Fitting a Helical Minibinder to a Fis Family Regulator

A protein surface that mixes oily side chains with charged and polar ones poses two problems at once. A binder must cover the nonpolar parts closely, and it must supply partners for any polar groups it takes away from water. The Fis family transcriptional regulator from Paraburkholderia caballeronis presents such a surface, here to a 69-residue minibinder with two helices. All structures and changes in binding described below are computed predictions, not experimental observations.

The target sequence: MSRKTRERRPGPARPPRTQGKSLLLPMAQSLAMQVSIDNHLTLEVLRRGAAESFHLASLRQATYFAMLLNAAGYGDARPGLFRETDDAITRCHASSEQTGIWRIDDDAFDLLCEVLTLHDRQLATVPMYGLMDATRKLQKAAQK

The starting binder: MTREERREIMREAYEALQELLNLIFDAIDEALDGGDDDENDELAALLFGLAMELYYLFRRFMRRLARLR

This is the structural model for those sequences.
Amino acid sequence: MSRKTRERRPGPARPPRTQGKSLLLPMAQSLAMQVSIDNHLTLEVLRRGAAESFHLASLRQATYFAMLLNAAGYGDARPGLFRETDDAITRCHASSEQTGIWRIDDDAFDLLCEVLTLHDRQLATVPMYGLMDATRKLQKAAQK
Amino acid sequence: MTREERREIMREAYEALQELLNLIFDAIDEALDGGDDDENDELAALLFGLAMELYYLFRRFMRRLARLR
Repeated sequence: MSRKTRERRPGPARPPRTQGKSLLLPMAQSLAMQVSIDNHLTLEVLRRGAAESFHLASLRQATYFAMLLNAAGYGDARPGLFRETDDAITRCHASSEQTGIWRIDDDAFDLLCEVLTLHDRQLATVPMYGLMDATRKLQKAAQK
Repeated sequence: MTREERREIMREAYEALQELLNLIFDAIDEALDGGDDDENDELAALLFGLAMELYYLFRRFMRRLARLR
């Protein structure tokens, strides 16, 4: 019990202090919105075949981030969502390397839409400390 | 510049970005070791925001590049 007793003040009517509670709040709404827009636009560029390998890799990284957040208790992903999405990304990566056209098929698009919809909720609600912890795990997993 | 040459430069830039993000996360870890200090918590939050903004700025730039032929 105890240590993180960040109590709202029931007495005086004052706005909550956001500066002193930065780690307990989600990221700034404007940043979360920018992240969401960027992820969904990246998905559209891949659907149209106007992408590069980096764009698919970026969505794989977003998928792993969403998976780590979900494993930490932030989200209600159905069983198999992240595995199916990663398998679909792997399939599309192999296909795109053969053709030279970086594109996803309809099945991968639907799976990534499902992941990004979950991730939008995560970005809006996960406290900063949860985001930081998951990001550290993602960074360590990508090293080496 | 060819499309392939552009891809190689951007791969190198992405690797440099990853190194910078690792340094930022090392700084976040160091700030959180001081843990009970509101200033250190605020610094960690600012550094995380910086990391996210840098990463997504790079991604926006990559989308703009995809419009080039």

In the starting model, the binder's second helix makes most of the contacts, running from the target's Met128 and Met132, past Val35 and Asp38, to Phe54. Each trial mutates the best design so far, called the incumbent, and is compared with it.

Due to Met52Trp, Tyr55Arg and Arg59Leu, all in the second helix, the predicted interaction in the first trial is severely undermined. Trp52 reaches the target's Val35, Phe65 and Thr135, but Arg55 lacks the tyrosine's hydrogen bond to target Gln61. Leu59 gives up a salt bridge to target Asp38 and hydrogen bonds to Asn39 and Thr42. These polar losses probably outweigh the new packing, even though binder Arg60 now pairs with that aspartate.

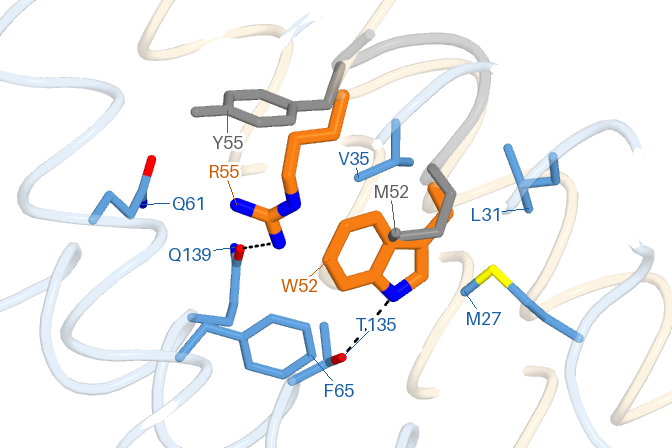
Met52Trp and Tyr55Arg near the target's Val35, Gln61, Phe65 and Thr135, with old side chains gray, new ones orange and target residues blue. The close-ups each come from a single predicted structure, whose polar contacts are dashed; the discussion ignores those that don't recur across predictions.

For Ala44Trp with Met62Leu, the predicted change in binding is a large decrease. Trp44 gains contact with target Met132, but the shorter, branched Leu62 hardly reaches target Phe54, and binder Arg59 also slips off that ring. Poorer coverage of Phe54 is a plausible cause, although the bulky tryptophan may contribute.

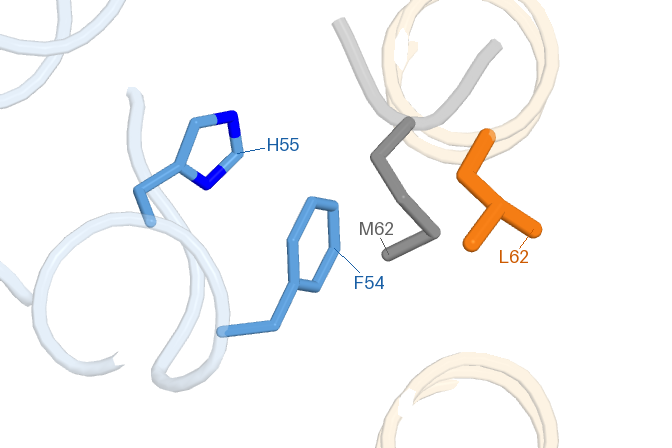
Met62Leu beside the target's Phe54 and His55.

In terms of binding, Arg60Gln and Met62Lys presumably make the binder inferior to the incumbent. Arg60 had only grazed the target, and Lys62 still lies against target Phe54. However, the binder's Tyr14 and Arg59 lose that ring, which suggests that the surrounding cluster matters as well as any single contact.

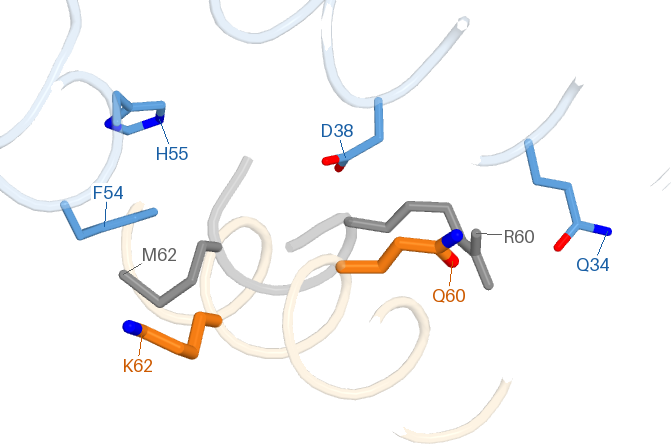
Met62Lys and Arg60Gln with the target's Gln34, Asp38, Phe54 and His55.

On the next prediction, Asp41Val, Phe58Ala and Arg59Phe would make binding much weaker. The model finds no reliable placement for the binder, so only the old contacts can guide us. Asp41 rested on target Leu23 and Phe58 on target Phe54, while Arg59 made a polar network that phenylalanine cannot reproduce.

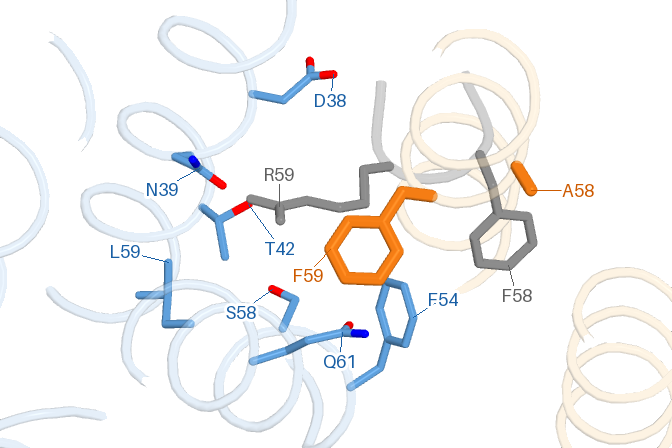
Arg59Phe and Phe58Ala near the target's Asp38, Asn39, Thr42 and Phe54.

With Asp29Leu, Glu53Asp and Tyr55Gln, the binder is expected to bind far more weakly than the incumbent. Its position is again uncertain. Leucine cannot keep the first helix's salt bridge from Asp29 to target Arg136, and the other two mutations shorten side chains that reached target Leu31 and Gln61. Any of the three could be responsible.

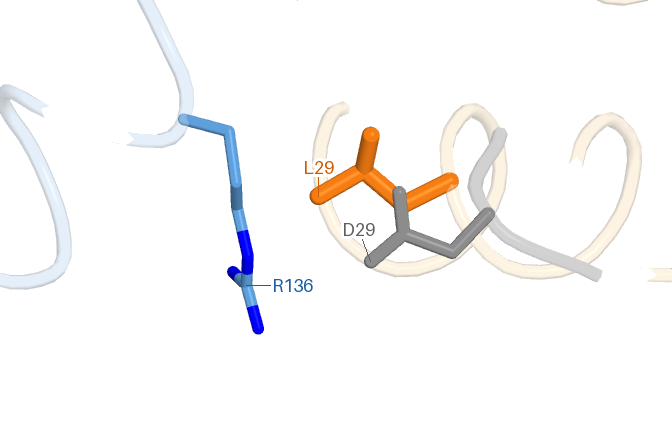
Asp29Leu and the target's Arg136.

Due to Glu42Ala, Phe58Asn and Met62Lys, the modelled interaction is greatly weakened, and no trustworthy complex emerges. Glu42 had no lasting contact, whereas Phe58 and Met62 both lay against target Phe54. Making both polar probably leaves that ring without a suitable nonpolar partner.

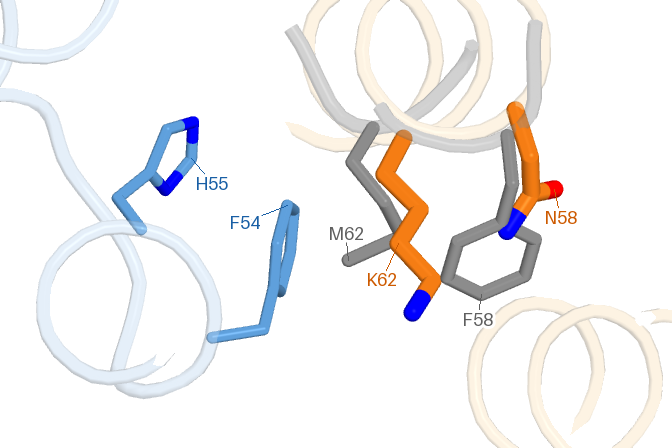
Met62Lys and Phe58Asn beside the target's Phe54 and His55.

For Phe48Leu with Arg63Lys, the predicted change in binding is about nil. Leu48 keeps the target's Met128, Met132 and Thr135 but loses Leu131. Lys63 preserves the salt bridge to target Asp38 and adds hydrogen bonds to Thr42 and Ser58. The whole binder shifts, and its Arg59 loses two hydrogen bonds, so gains and losses appear to cancel. The incumbent stays.

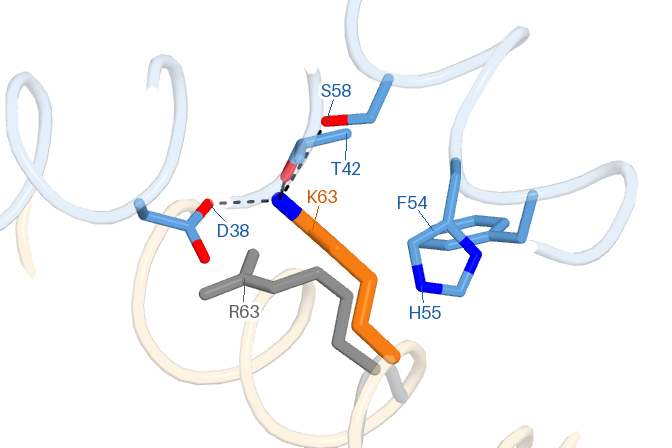
Arg63Lys with the target's Asp38, Thr42, Phe54 and Ser58, the old binder laid onto the new pose.

As a partner for the target, the design bearing Asp33Glu and Met52Phe is predicted to be superior to the incumbent. Met52 only brushed the target's Met27, Leu31 and Val35, whereas Phe52 sits firmly against Met27, Val35 and Phe65. A rigid aromatic ring seems to fill this nonpolar hollow well. Glu33 merely grazes target Arg14, making the ring the likelier cause. Both mutations are carried forward.

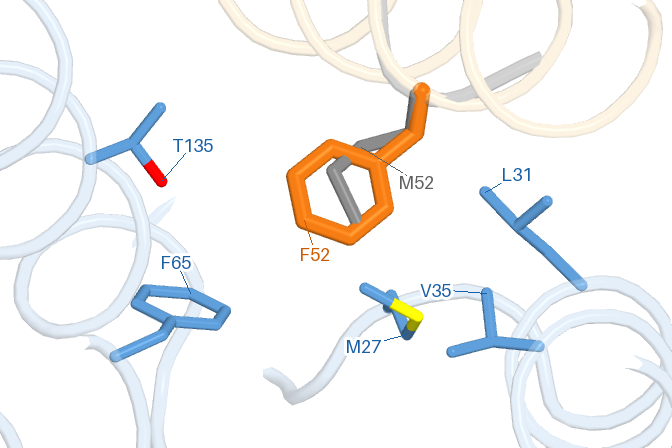
Met52Phe among the target's Met27, Leu31, Val35 and Phe65.

On this prediction, Met10Tyr, Phe48Tyr and Gly49Gln would leave binding essentially no different. Tyr48 retains the ring's packing and hydrogen bonds to target Thr135 and the backbone of Leu131. Gln49 lies along the target's Met27, Leu31 and Met128 and bonds to the backbone of Ala28. Position 10 has no steady contact before or after. The contacts do not explain the tie, and the mutations are set aside.

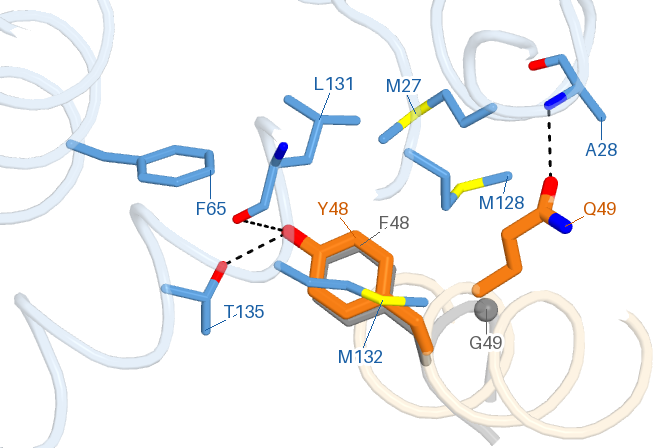
Phe48Tyr and Gly49Gln with the target's Met27, Ala28, Leu131 and Thr135.

With Phe25Trp and Asp38Glu, the binder is expected to bind more strongly than the incumbent. In the first helix, Phe25 covered target Thr135 and Gln139, and the larger indole extends this to Met132 and Arg136. The binder's new Glu38 only skims target Lys21. The broader packing probably accounts for the gain, despite lost hydrogen bonds from binder Asn22 and Arg59. This design becomes the incumbent.

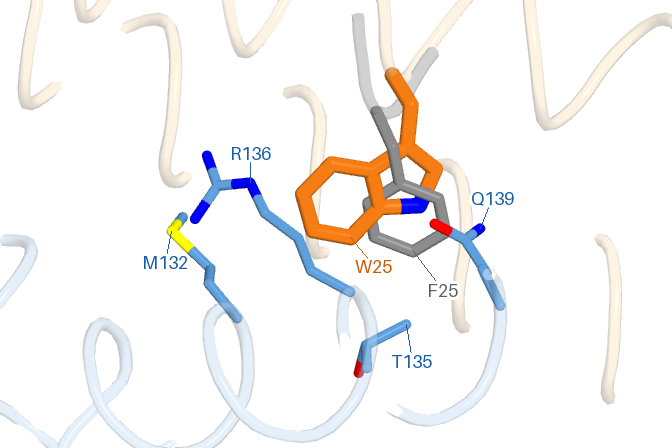
Phe25Trp against the target's Met132, Thr135, Arg136 and Gln139.

Due to Gly34Glu and Arg63Gln, the computed interaction is sharply undermined. Position 34 has no steady target contact in either form. Arg63 lay along the target's Leu41 and Val45 and formed a salt bridge with its Asp38, but neutral Gln63 offers only a hydrogen bond to Thr42. The missing charge is the more obvious suspect.

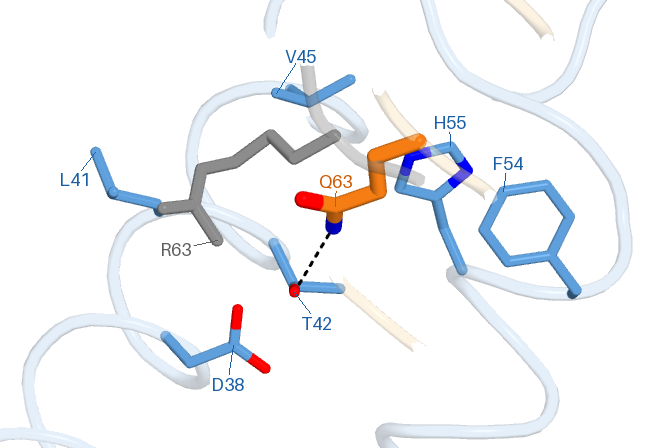
Arg63Gln near the target's Asp38, Leu41, Thr42 and Val45.

For Met62Lys with Arg63Gln, the predicted change in binding is a steep fall. Both new residues touch target Phe54, but the binder's Tyr14 and Phe58 no longer do. The salt bridges from binder positions 63 and 7, to target Asp38 and Glu52 respectively, also disappear. This end of the interface seems to loosen as a whole.

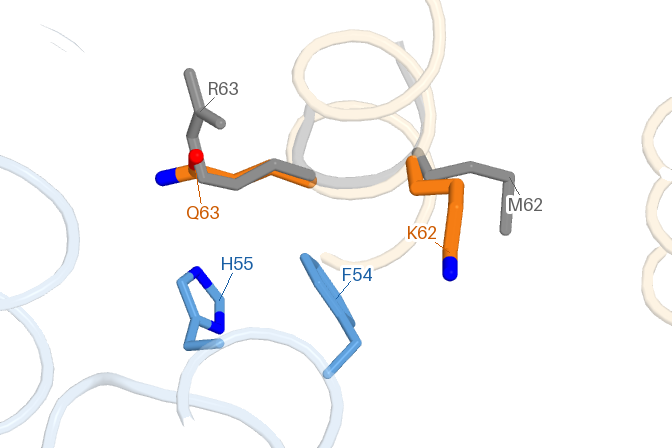
Arg63Gln and Met62Lys by the target's Phe54 and His55, the old binder laid onto the new pose.

In terms of binding, Leu32Val and Phe48Lys presumably leave the binder far inferior to the incumbent. No dependable pose is found. Leu32 had only slight contact, but Phe48 covered the target's Met128, Leu131, Met132 and Thr135. Burying a charge on that largely oily patch would be costly, which may explain why this trial differs from the one with leucine there.

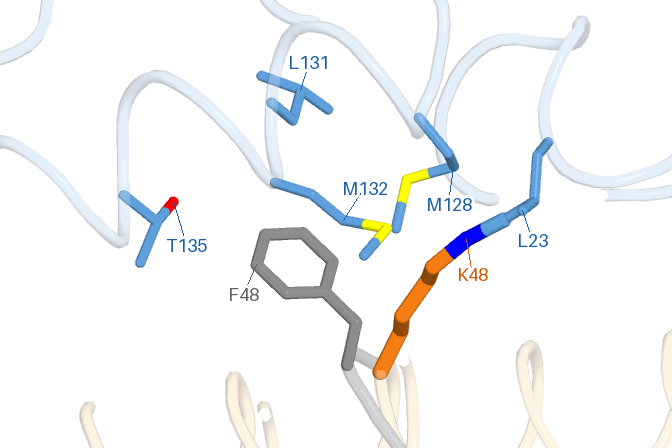
Phe48Lys with the target's Met128, Leu131, Met132 and Thr135.

On the next prediction, Asp36Gly and Glu53His would make binding weaker. Asp36, in the loop between the binder's helices, packed against and hydrogen bonded to target Thr18, which glycine scarcely touches. His53 keeps the contact with target Leu31, so the loop mutation looks the likelier source of the loss.

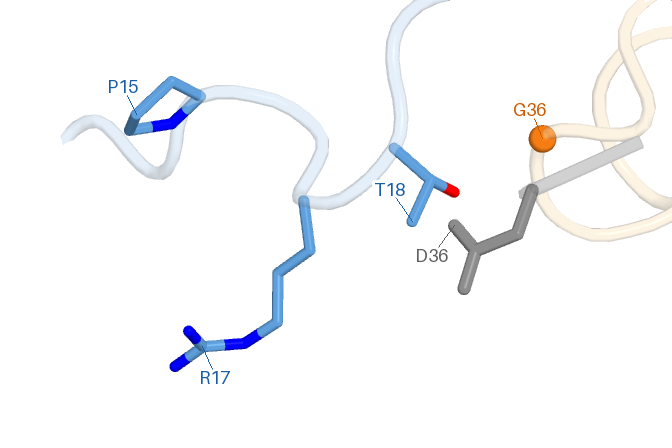
Asp36Gly near the target's Pro15, Arg17 and Thr18.

With Asp36Gly, Phe48Tyr and Arg63Gln, the binder is expected to bind less tightly than the incumbent. Tyr48 adds a hydrogen bond to target Thr135, but the loop loses its bond to target Thr18 and position 63 loses its salt bridge. Binder Arg60 pairs with target Asp38 instead, apparently without making up the deficit.

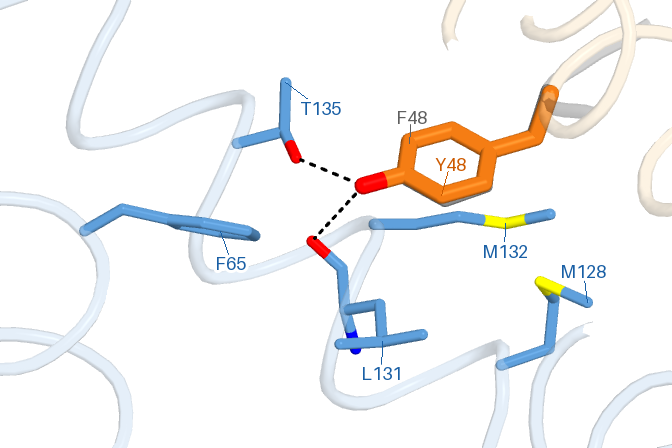
Phe48Tyr among the target's Phe65, Met128, Leu131, Met132 and Thr135.

Due to Asp26Ser, Asp36Tyr and Ala45Met, the predicted interaction is greatly weakened. Position 26 has no steady contact either way, and Met45 adds packing against the target's Ser22, Leu23 and Met128. Tyr36 still touches target Thr18 but without the hydrogen bond, and binder Asp41 leaves target Gly20. The bulkier residues may disturb the fit against the target's loop, although the contacts hardly explain so large a drop.

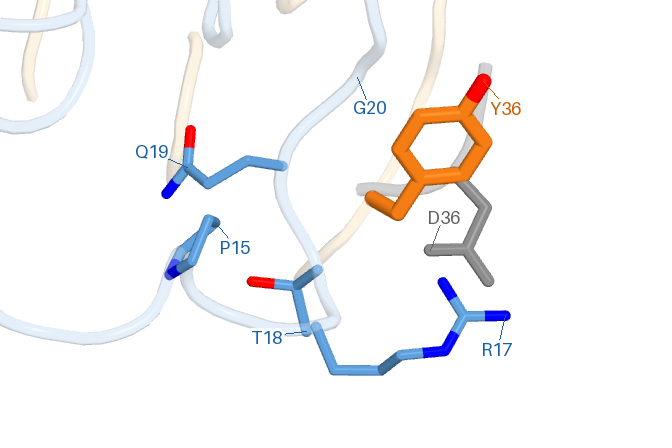
Asp36Tyr beside the target's Arg17, Thr18, Gln19 and Gly20.

For Gly34Glu, Phe48Tyr and Gly49Gln, the predicted change in binding is an increase. Tyr48 again bonds to target Thr135 and the Leu131 backbone, and Gln49 fills the space beside target Met27, Leu31 and Met128 while bonding to the Ala28 backbone. Glu34 makes no steady contact, but the binder's Glu38 now engages target Lys21 and Ser22, and its Ala45 meets target Met128. The same pair at 48 and 49 earlier only tied, with a different companion mutation and incumbent, so its benefit may depend on context. All three are kept.

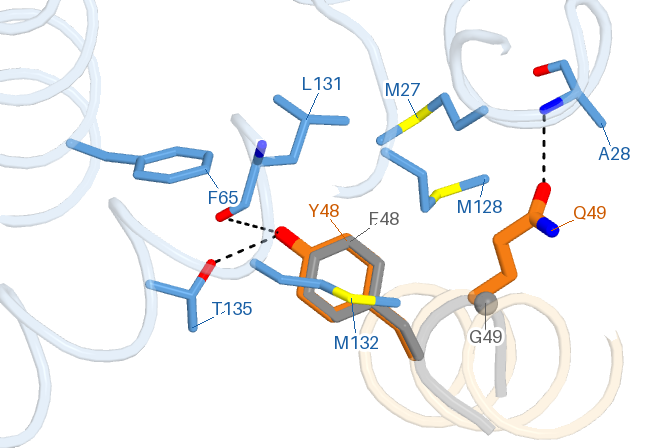
Phe48Tyr and Gly49Gln with the target's Met27, Ala28, Met128, Leu131 and Thr135.

This design is the best overall and is predicted, with a confidently modelled interface, to bind far better than the start. It carries Phe25Trp, Asp33Glu, Gly34Glu, Asp38Glu, Phe48Tyr, Gly49Gln and Met52Phe.

The final sequence: MTREERREIMREAYEALQELLNLIWDAIDEALEEGDDEENDELAALLYQLAFELYYLFRRFMRRLARLR

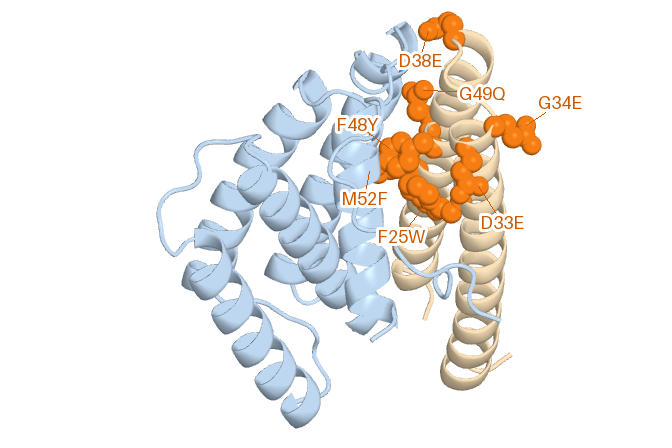
The final complex, with the target pale blue, the binder pale orange and side chains that differ from the start as orange spheres.

Since mutations always came in groups, each preference is an inference. The predictions favor aromatic coverage of the target's nonpolar surface: tryptophan at binder position 25 over Met132 and Thr135, phenylalanine at 52 against Met27, Val35 and Phe65, and tyrosine at 48 on Met128 and Leu131, with glutamine beside it at 49. They also favor keeping the binder's Tyr14, Phe58 and Met62 around target Phe54.

Among polar contacts, they favor arginine at binder position 59 and a positive charge at 63, both facing target Asp38. They also favor retaining the binder's Tyr55 for target Gln61, Asp29 for target Arg136, and Asp36, which ends up paired with target Arg17. The changes they disfavor are a charge at 48, small or polar residues at 58, leucine or lysine at 62, and removal of the charges at 36, 59 or 63. In these models, added packing does best when the existing charge pairs survive.